Researcher: The target is the polymerase beta nucleotidyltransferase domain-containing protein from Synechococcales.

Target sequence: MTLHAETYWLQRFAADRQVLEQRRQAGLSQAERSAQVFREHWPQLSGLWVHGSLLGSGFKEHSDLDLLVQGLPADQLLKAIALAEAAGPLPVDLKRLEDLSPELAERLLRHGRTLMAGARVAQGLLASGCNGGDAA

Starting binder sequence: LQHLFAKMTRVQAQHEQARADLRQAYREIRAALEREGSAGARRGIEILDFVHYILMRRIDKAYRKQMYDLKQAVLRAMQ

Structure prediction before any mutation:
Amino acid sequence: MTLHAETYWLQRFAADRQVLEQRRQAGLSQAERSAQVFREHWPQLSGLWVHGSLLGSGFKEHSDLDLLVQGLPADQLLKAIALAEAAGPLPVDLKRLEDLSPELAERLLRHGRTLMAGARVAQGLLASGCNGGDAA
Amino acid sequence: LQHLFAKMTRVQAQHEQARADLRQAYREIRAALEREGSAGARRGIEILDFVHYILMRRIDKAYRKQMYDLKQAVLRAMQ
């Protein structure tokens, strides 16, 4: 391997470029599976969102699955991270909404995608902006 | 340029060893807790499983970041 290290790594660089979108899609699937696992372990959760580079620009080889959760007890955070990481190939960065400043919480929620909604969000389904509510 | 490729190979080997070391420690501690079999040991296994996942996560994330930075340095040097 050492004799041909540059060949090995240059081939790896090309392969990485080819699979980066596949890895992003695997991360999105991991987010959905994490939501299922979280729902089973913590039925009381008020919300779960994915945010960050998985949703758009800036996704890289070292990018995390960035999750935001509401209603998770603080002493369960580490277990939730482990369960989410077991659901796919990406490392997980999990934040509790309750731990964030209002400014950061607003930014992450504005740019995030909902994975799980609580009862309050369900009531909001009838609210403003029903015009674009057609699903596939 | 060759020194960057050599470093990437060395970092990869160090990462593989770190994972192997963590896996071995995990297996030894988990087996001891399973032999004990108490309710406290079962809670201990939950904590152990989490710590193992977090440590693996931390070393894998650090490795990916380091390799990404080395990759960028190689690409810049090849311009």
């Amino acid at each position: 391997m050492t004799l041909h290290a540059e060949t090995y790594w240059l081939q790896r660089f090309a392969a990485d470029r080819q699979v980066l979108e596949q890895r992003r899609q695997a991360g999105l699937s991991q987010a959905e599976r994490s939501a299922q696992v979280f729902r089973e372990h913590w039925p009381q959760l008020s919300g779960l969102w994915v945010h960050g580079s998985l949703l758009g620009s800036g996704f890289k080889e070292h990018s995390d699955l960035d999750l935001l959760v509401q209603g998770l007890p603080a002493d369960q955070l580490l277990k939730a991270i482990a369960l989410a990481e077991a659901a796919g190939p990406l490392p997980v960065d999990l934040k509790r909404l309750e731990d964030l400043s209002p400014e950061l919480a607003e930014r992450l929620l504005r740019h995030g995608r909902t994975l799980m909604a609580g009862a309050r969000v369900a009531q909001g389904l009838l609210a403003s902006g029903c015009n674009g509510g057609d699903a596939a | 340029l060759q020194h960057l490729f050599a470093k990437m190979t060395r970092v990869q080997a160090q990462h593989e060893q770190a994972r192997a070391d963590l896996r071995q420690a995990y297996r030894e501690i988990r087996a001891a807790l399973e032999r004990e079999g108490s309710a406290g040991a079962r809670r201990g296994i939950e904590i152990l499983d989490f710590v193992h996942y977090i440590l693996m996560r931390r070393i894998d994330k650090a490795y990916r970041k380091q390799m990404y930075d080395l990759k960028q340095a190689v690409l810049r040097a090849m311009q």

Modeller: All structures and binding outcomes here are computational predictions, and none has been measured.

Researcher: The first round makes M8->F, Y68->S and K71->E in the binder. What happens?

Modeller: Predicted affinity decreases sharply, so the starting design remains the incumbent. Binder M8 originally rests against target W9 and F13, binder Y68 against target K60, E61 and H62, and binder K71 forms a salt bridge with target E61. The variant cannot be placed reliably. Charge reversal and the lost tyrosine ring are plausible causes, but their effects cannot be separated.

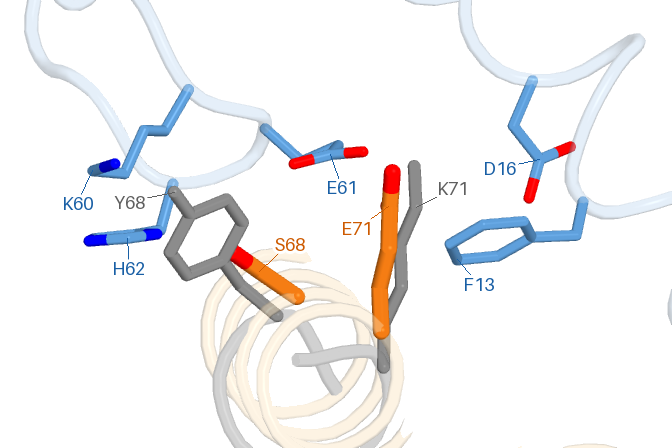
Binder K71->E and Y68->S with target F13, K60, E61 and H62, showing old side chains in gray, new ones in orange and target residues in blue. In every panel, a dashed line is a polar contact in that particular model; the text goes by what most predictions agree on, which may be fewer bonds.

Researcher: What about Q12->E, F50->V and Y63->F?

Modeller: Predicted affinity is about the same, and the incumbent stays. Binder E12 keeps glutamine's hydrogen bond to target Y8 and adds a salt bridge with target R12. Binder position 50 trades target L78 for A82, while position 63 loses a glancing contact with target W9.

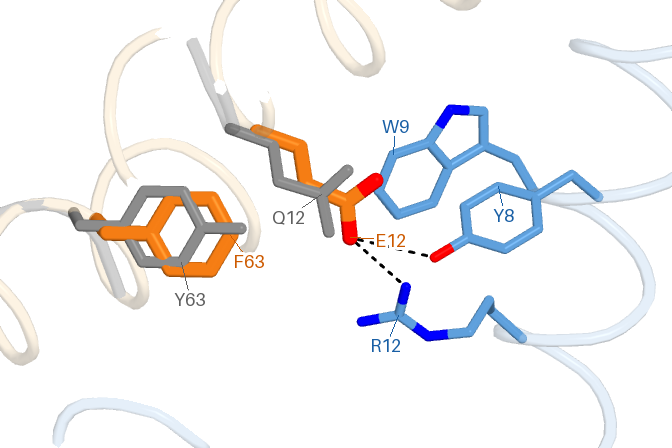
Binder Q12->E and Y63->F with target Y8, W9 and R12.

Researcher: How do Q12->V, R64->W and M67->K fare?

Modeller: This is expected to be a much weaker binder, and it is dropped. In the incumbent, binder Q12 and M67 both touch target W9, and binder R64 lies against target E61 and H62. The variant has no dependable pose, but valine cannot keep the side-chain bond to target Y8, and lysine may suit the tryptophan patch less than methionine does.

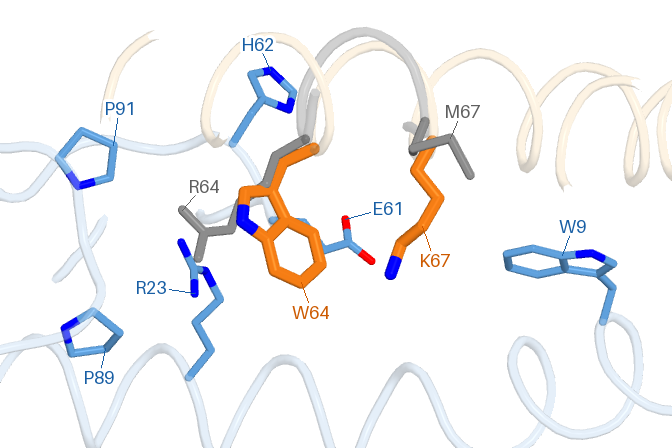
Binder R64->W and M67->K with target W9, R23, E61 and H62.

Researcher: And Q12->V with K61->S and Y68->Q?

Modeller: Predicted affinity falls far below the incumbent's. The replaced binder residues supply a hydrogen bond to target Y8, a salt bridge with target D64 and an aromatic surface against the target's K60 to H62 loop. Losing these could explain the drop, though the new binding arrangement is uncertain.

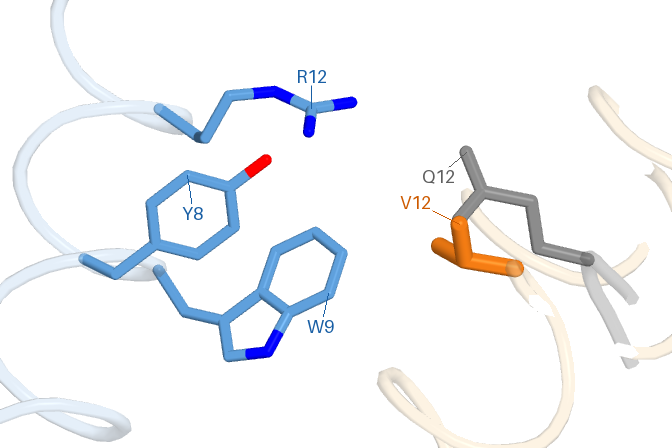
Binder Q12->V with target Y8, W9 and R12.

Researcher: What does T9->N do alone?

Modeller: It leaves predicted affinity essentially unchanged and is not kept. Both threonine and asparagine hydrogen-bond to target W9, so either small polar side chain appears to serve.

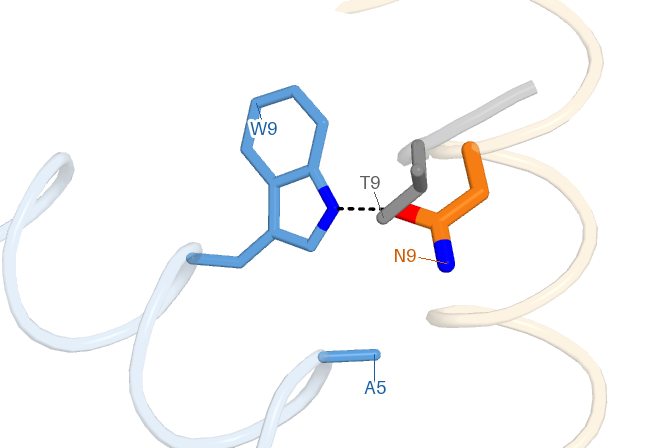
Binder T9->N with target A5 and W9.

Researcher: The next round combines F5->E, Y63->W and K71->A.

Modeller: A far weaker binder is expected, so the incumbent holds. Binder F5 normally nestles among target A5, E6, W9 and L10. Glutamate would bring a negative charge to that largely hydrophobic patch, beside an acid, while alanine cannot replace binder K71's salt bridge. Both explanations are inferences, since no trustworthy pose emerges.

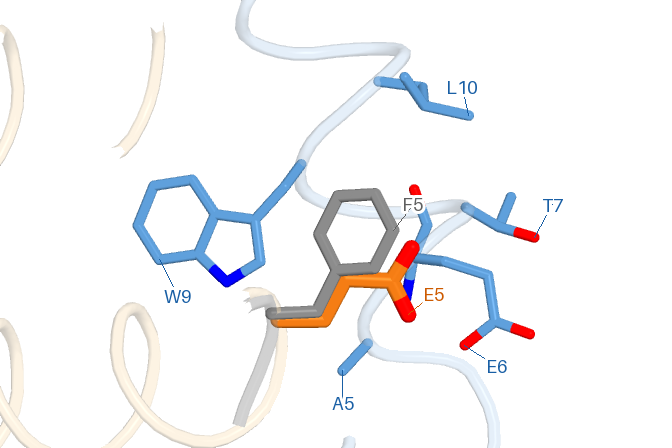
Binder F5->E, with the variant laid onto the earlier design's pose, beside target A5, E6, W9 and L10.

Researcher: What about R57->K?

Modeller: Predicted affinity increases greatly, and this becomes the incumbent. Binder R57 forms a salt bridge with target E85 and bonds to the backbone of target V92. Lysine instead hydrogen-bonds to the backbone of target E85, G88 and L90, lying against P89 and P91. Its compact ammonium group probably suits this cluster of carbonyls better than arginine's broad, flat tip. Meanwhile, binder R58 takes over the salt bridge with target E85.

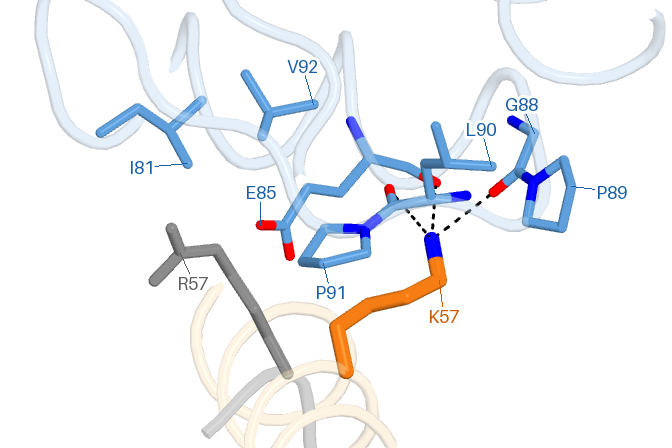
Binder R57->K with target E85, G88, P89, L90, P91 and V92.

Researcher: With that carried forward, what do F5->W, M8->Y and E46->Y give?

Modeller: They give a large decrease in predicted affinity and are discarded. Binder W5 meets target Y8 and W9 but leaves E6 and L10. The tyrosine at binder position 8 bonds to target Y8 and R12 but gives up F13, and binder position 46 has no steady contact either way. Despite some gains on the second helix, binder T9 and Q12 lose their hydrogen bonds, suggesting that the bulkier side chains disturb the first helix's fit.

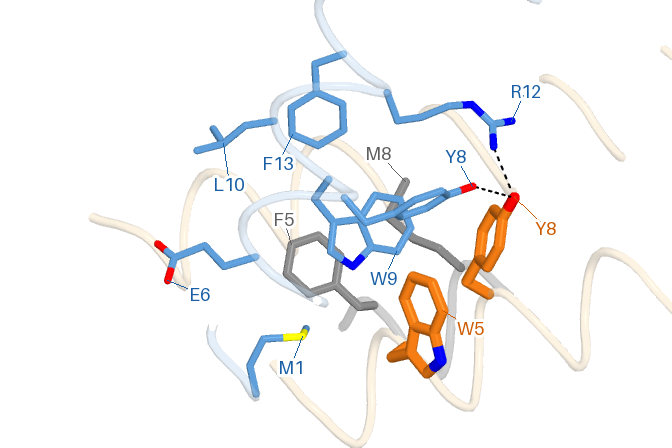
Binder F5->W and M8->Y with target Y8, W9, L10, R12 and F13.

Researcher: And M8->I, Q12->I and K71->F?

Modeller: The variant is expected to bind much more weakly than the incumbent. Binder I8 only grazes target W9, and binder I12 loses the bond to target Y8. Binder F71 keeps neither lysine's contact with target F13 nor its salt bridge, which in this incumbent is with target D16. Binder F5, T9 and M67 also lose contacts, so the whole patch seems to loosen.

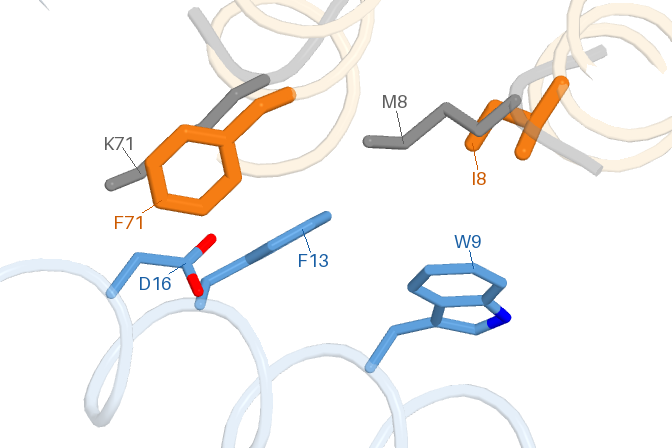
Binder K71->F and M8->I with target W9, F13 and D16.

Researcher: What follows from K57->Y, R58->N and Y68->W?

Modeller: Predicted affinity decreases steeply, and the incumbent stands. The variant's placement is unreliable. Tyrosine is unlikely to reproduce binder K57's set of bonds to the target backbone, and asparagine cannot form binder R58's salt bridge with target E85, but no single mutation can be blamed.

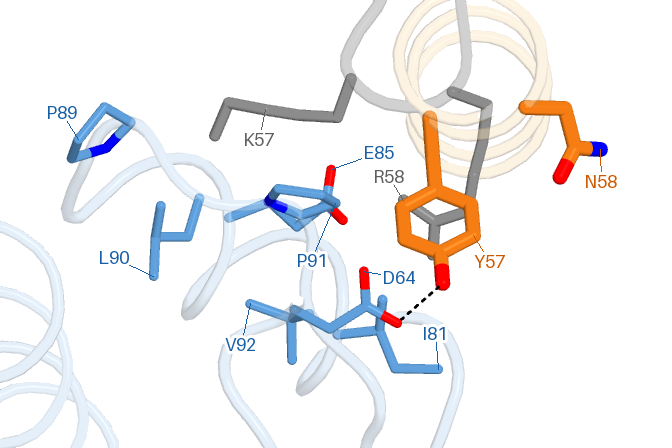
Binder K57->Y and R58->N with target E85, P89, L90 and P91.

Researcher: How about Q12->K, I54->V and R64->E?

Modeller: The prediction is a much weaker binder, which is set aside. Binder K12 loses the bond to target Y8 and sits near the similarly charged target R12, while binder V54 loses isoleucine's contact with target A82. Binder E64 pairs with target K60, but the whole pose differs, so individual contacts are hard to interpret.

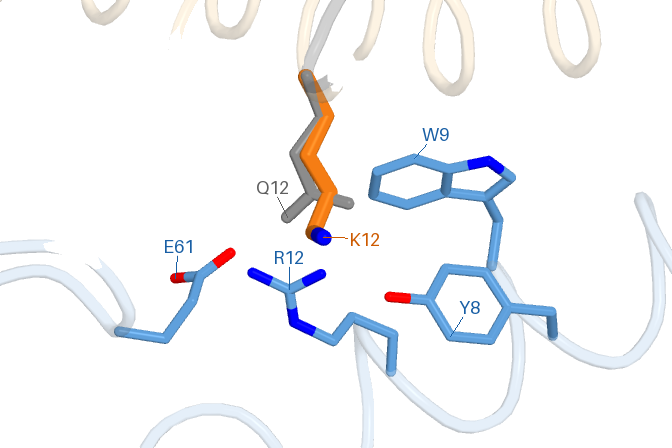
Binder Q12->K, with the old binder laid onto the new pose, beside target Y8, W9 and R12.

Researcher: What does K57->A do by itself?

Modeller: Predicted affinity decreases, so lysine stays. Alanine touches only target P91 and loses the hydrogen bonds to the backbone of target E85, G88 and L90. This isolated change supports the idea that lysine's reach into the loop contributes.

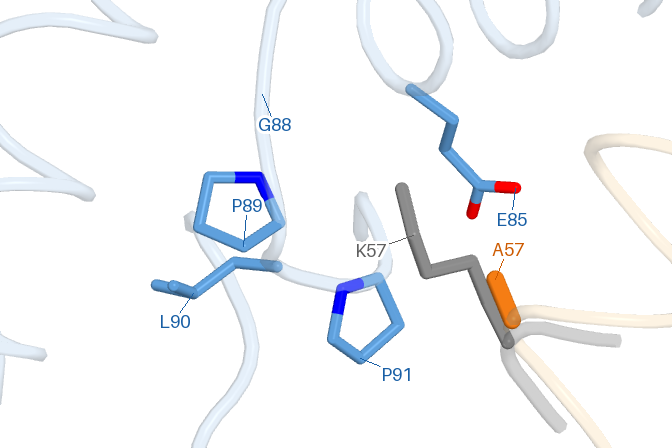
Binder K57->A with target E85, G88, L90 and P91.

Researcher: And R64->N by itself?

Modeller: Predicted affinity holds roughly level, leaving the incumbent in place. Asparagine removes a positive charge near target R23, still touches target E61 and H62, and bonds to the backbone of E61. Those changes look favorable, and the contacts do not explain the lack of benefit.

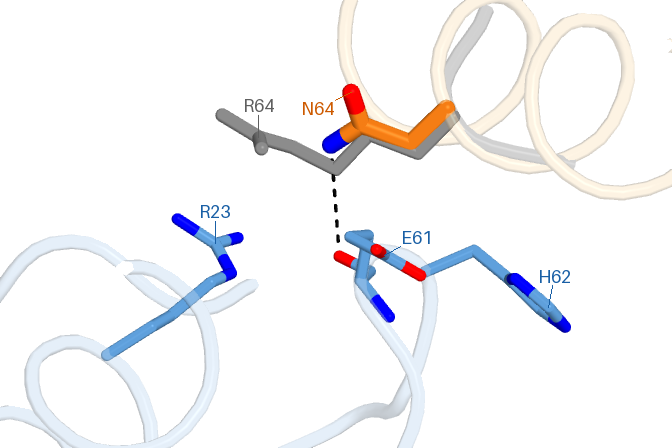
Binder R64->N with target R23, E61 and H62.

Researcher: This round has T9->D, Q12->E and K57->N.

Modeller: Expected binding is about as strong as before, and none is adopted. Binder D9 and E12 lose the hydrogen bonds to target W9 and Y8. Binder N57 bonds to target E85 in place of lysine's backbone network. Why these losses cost so little is unclear from the contacts.

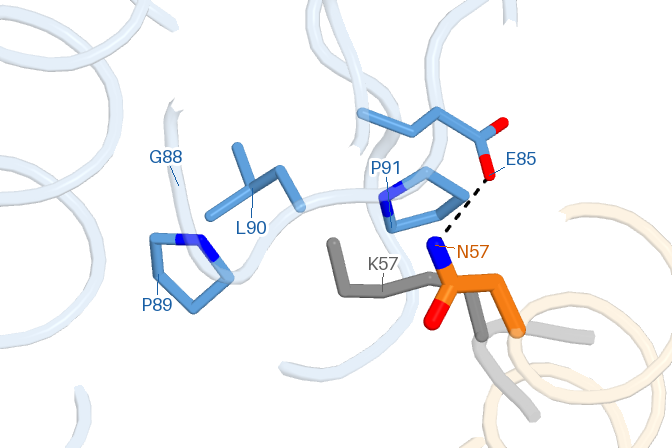
Binder K57->N with target E85, G88, L90 and P91.

Researcher: What if K57->N comes with K7->S and Y53->I?

Modeller: This is expected to be a stronger binder, and it becomes the incumbent with all three mutations. Binder position 53 shifts from target A86 to E85, and binder N57 hydrogen-bonds to target E85 while touching P91. Binder position 7 has no steady contact before or after. The fit around target E85 may improve, but no mutation's share is isolated.

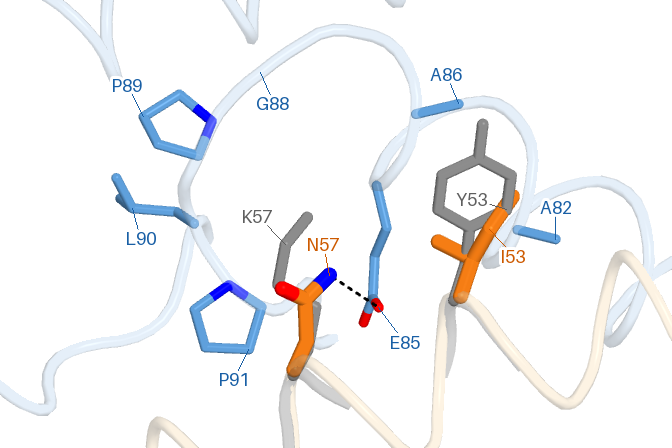
Binder K57->N and Y53->I with target E85, A86 and P91.

Researcher: From there, what do R58->K, R64->Y and K71->R do?

Modeller: Predicted affinity decreases greatly, so they are rejected. Binder K58 loses arginine's salt bridge with target E85 and its bond to the backbone of target V92. Binder Y64 keeps the same neighbors, and binder R71 pairs with both target D16 and E61. The loss at binder position 58 is therefore the likeliest cause, though unproven.

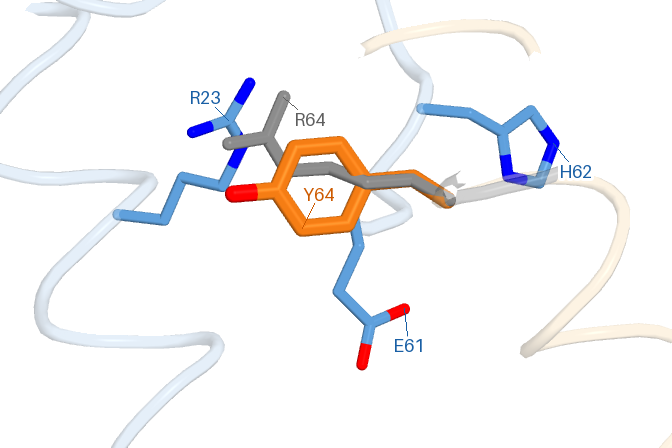
Binder R64->Y with target R23, E61 and H62.

Researcher: And R58->K alongside F5->M and R64->V?

Modeller: Again a far weaker binder than the incumbent is expected. Binder M5 retains target E6, W9 and L10, and binder V64 retains target E61 and H62, but binder K58 once more lacks a steady partner. The repetition suggests that arginine's reach and multiple hydrogen-bond donors matter here, although other mutations accompany it both times.

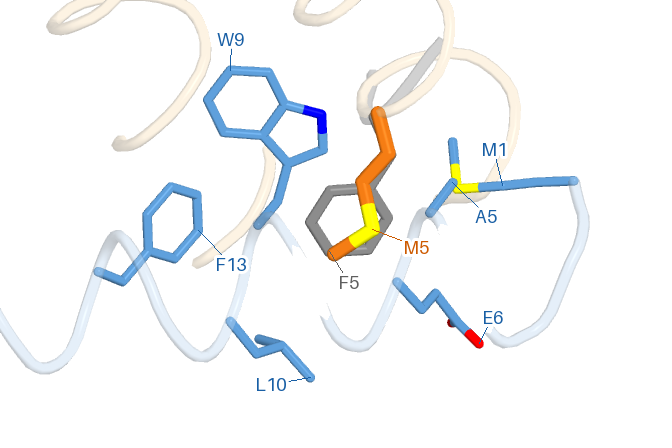
Binder F5->M with target M1, A5, E6, W9 and L10.

Researcher: What about F50->G, R64->K and M78->Y?

Modeller: There is little change in predicted affinity, and the incumbent remains. Binder F50 lies against target K79 and A82, whereas glycine merely brushes A82. Binder K64 keeps arginine's neighbors, and binder Y78 adds a hydrogen bond to target E6 while still touching L10. Gains and losses may cancel, or each may be small.

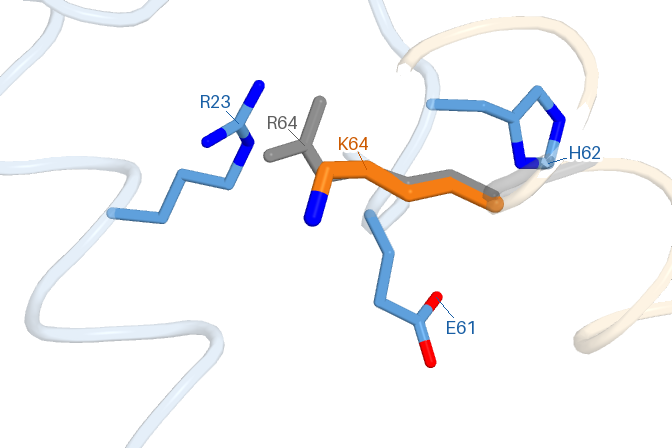
Binder R64->K with target R23, E61 and H62.

Researcher: How do Q12->R, F50->T and M67->L compare?

Modeller: Predicted affinity is much the same, so they are not carried forward. Binder R12 keeps the bond to target Y8 despite the nearby positive charge of target R12. Binder T50 touches target L78 and A82, and binder L67 preserves methionine's hydrophobic contact with target W9, which may explain the tolerance.

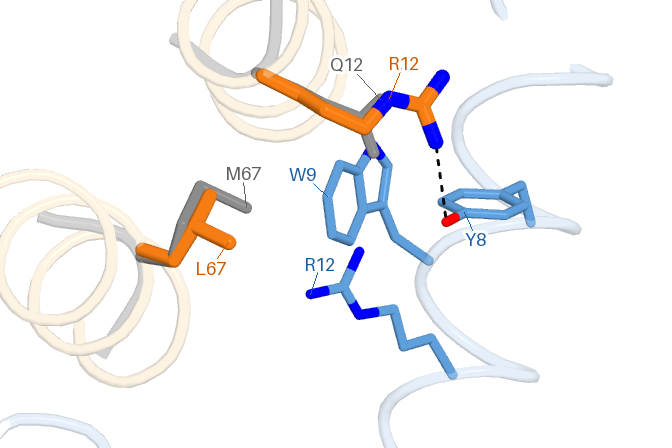
Binder Q12->R and M67->L with target Y8, W9 and R12.

Researcher: Which design is best overall?

Modeller: The one carrying K7->S, Y53->I and R57->N, the last by way of lysine. It is expected to be a much stronger binder than the start, and its interface is confidently predicted.

Final sequence: LQHLFASMTRVQAQHEQARADLRQAYREIRAALEREGSAGARRGIEILDFVHIILMNRIDKAYRKQMYDLKQAVLRAMQ

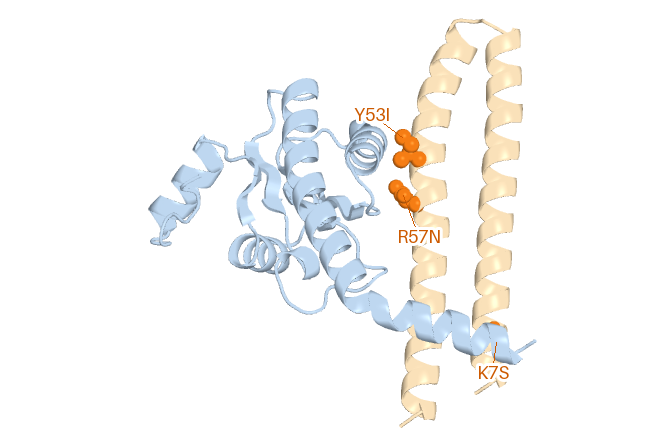
The whole final complex, with the target pale blue, the binder pale orange and side chains that differ from the start as orange spheres.

Researcher: What does this target want from a binder?

Modeller: The predictions favor hydrophobic cover for target W9, L10 and F13, supplied by binder F5, M8, M67, V74 and M78. Polar binder residues at 9 and 12 border that patch, though their hydrogen bonds are not always needed.

Around target E85, they favor arginine at binder position 58, with either lysine at 57 or asparagine there together with I53 and S7. Lysine at 57 outperforms both arginine and alanine, the clearest single-mutation evidence. Arginine and lysine should therefore not be treated as interchangeable.

They also favor keeping binder Y68 against target K60 and H62, and binder K61 and K71 paired with target acids. Binder positions 50 and 64 appear more permissive. Changes to avoid include an acid at binder position 5 or 71, bulkier rings at 5 and 8, aliphatic residues at 12, and replacement of R58, Y68 or K71, although each of those warnings rests on combined mutations.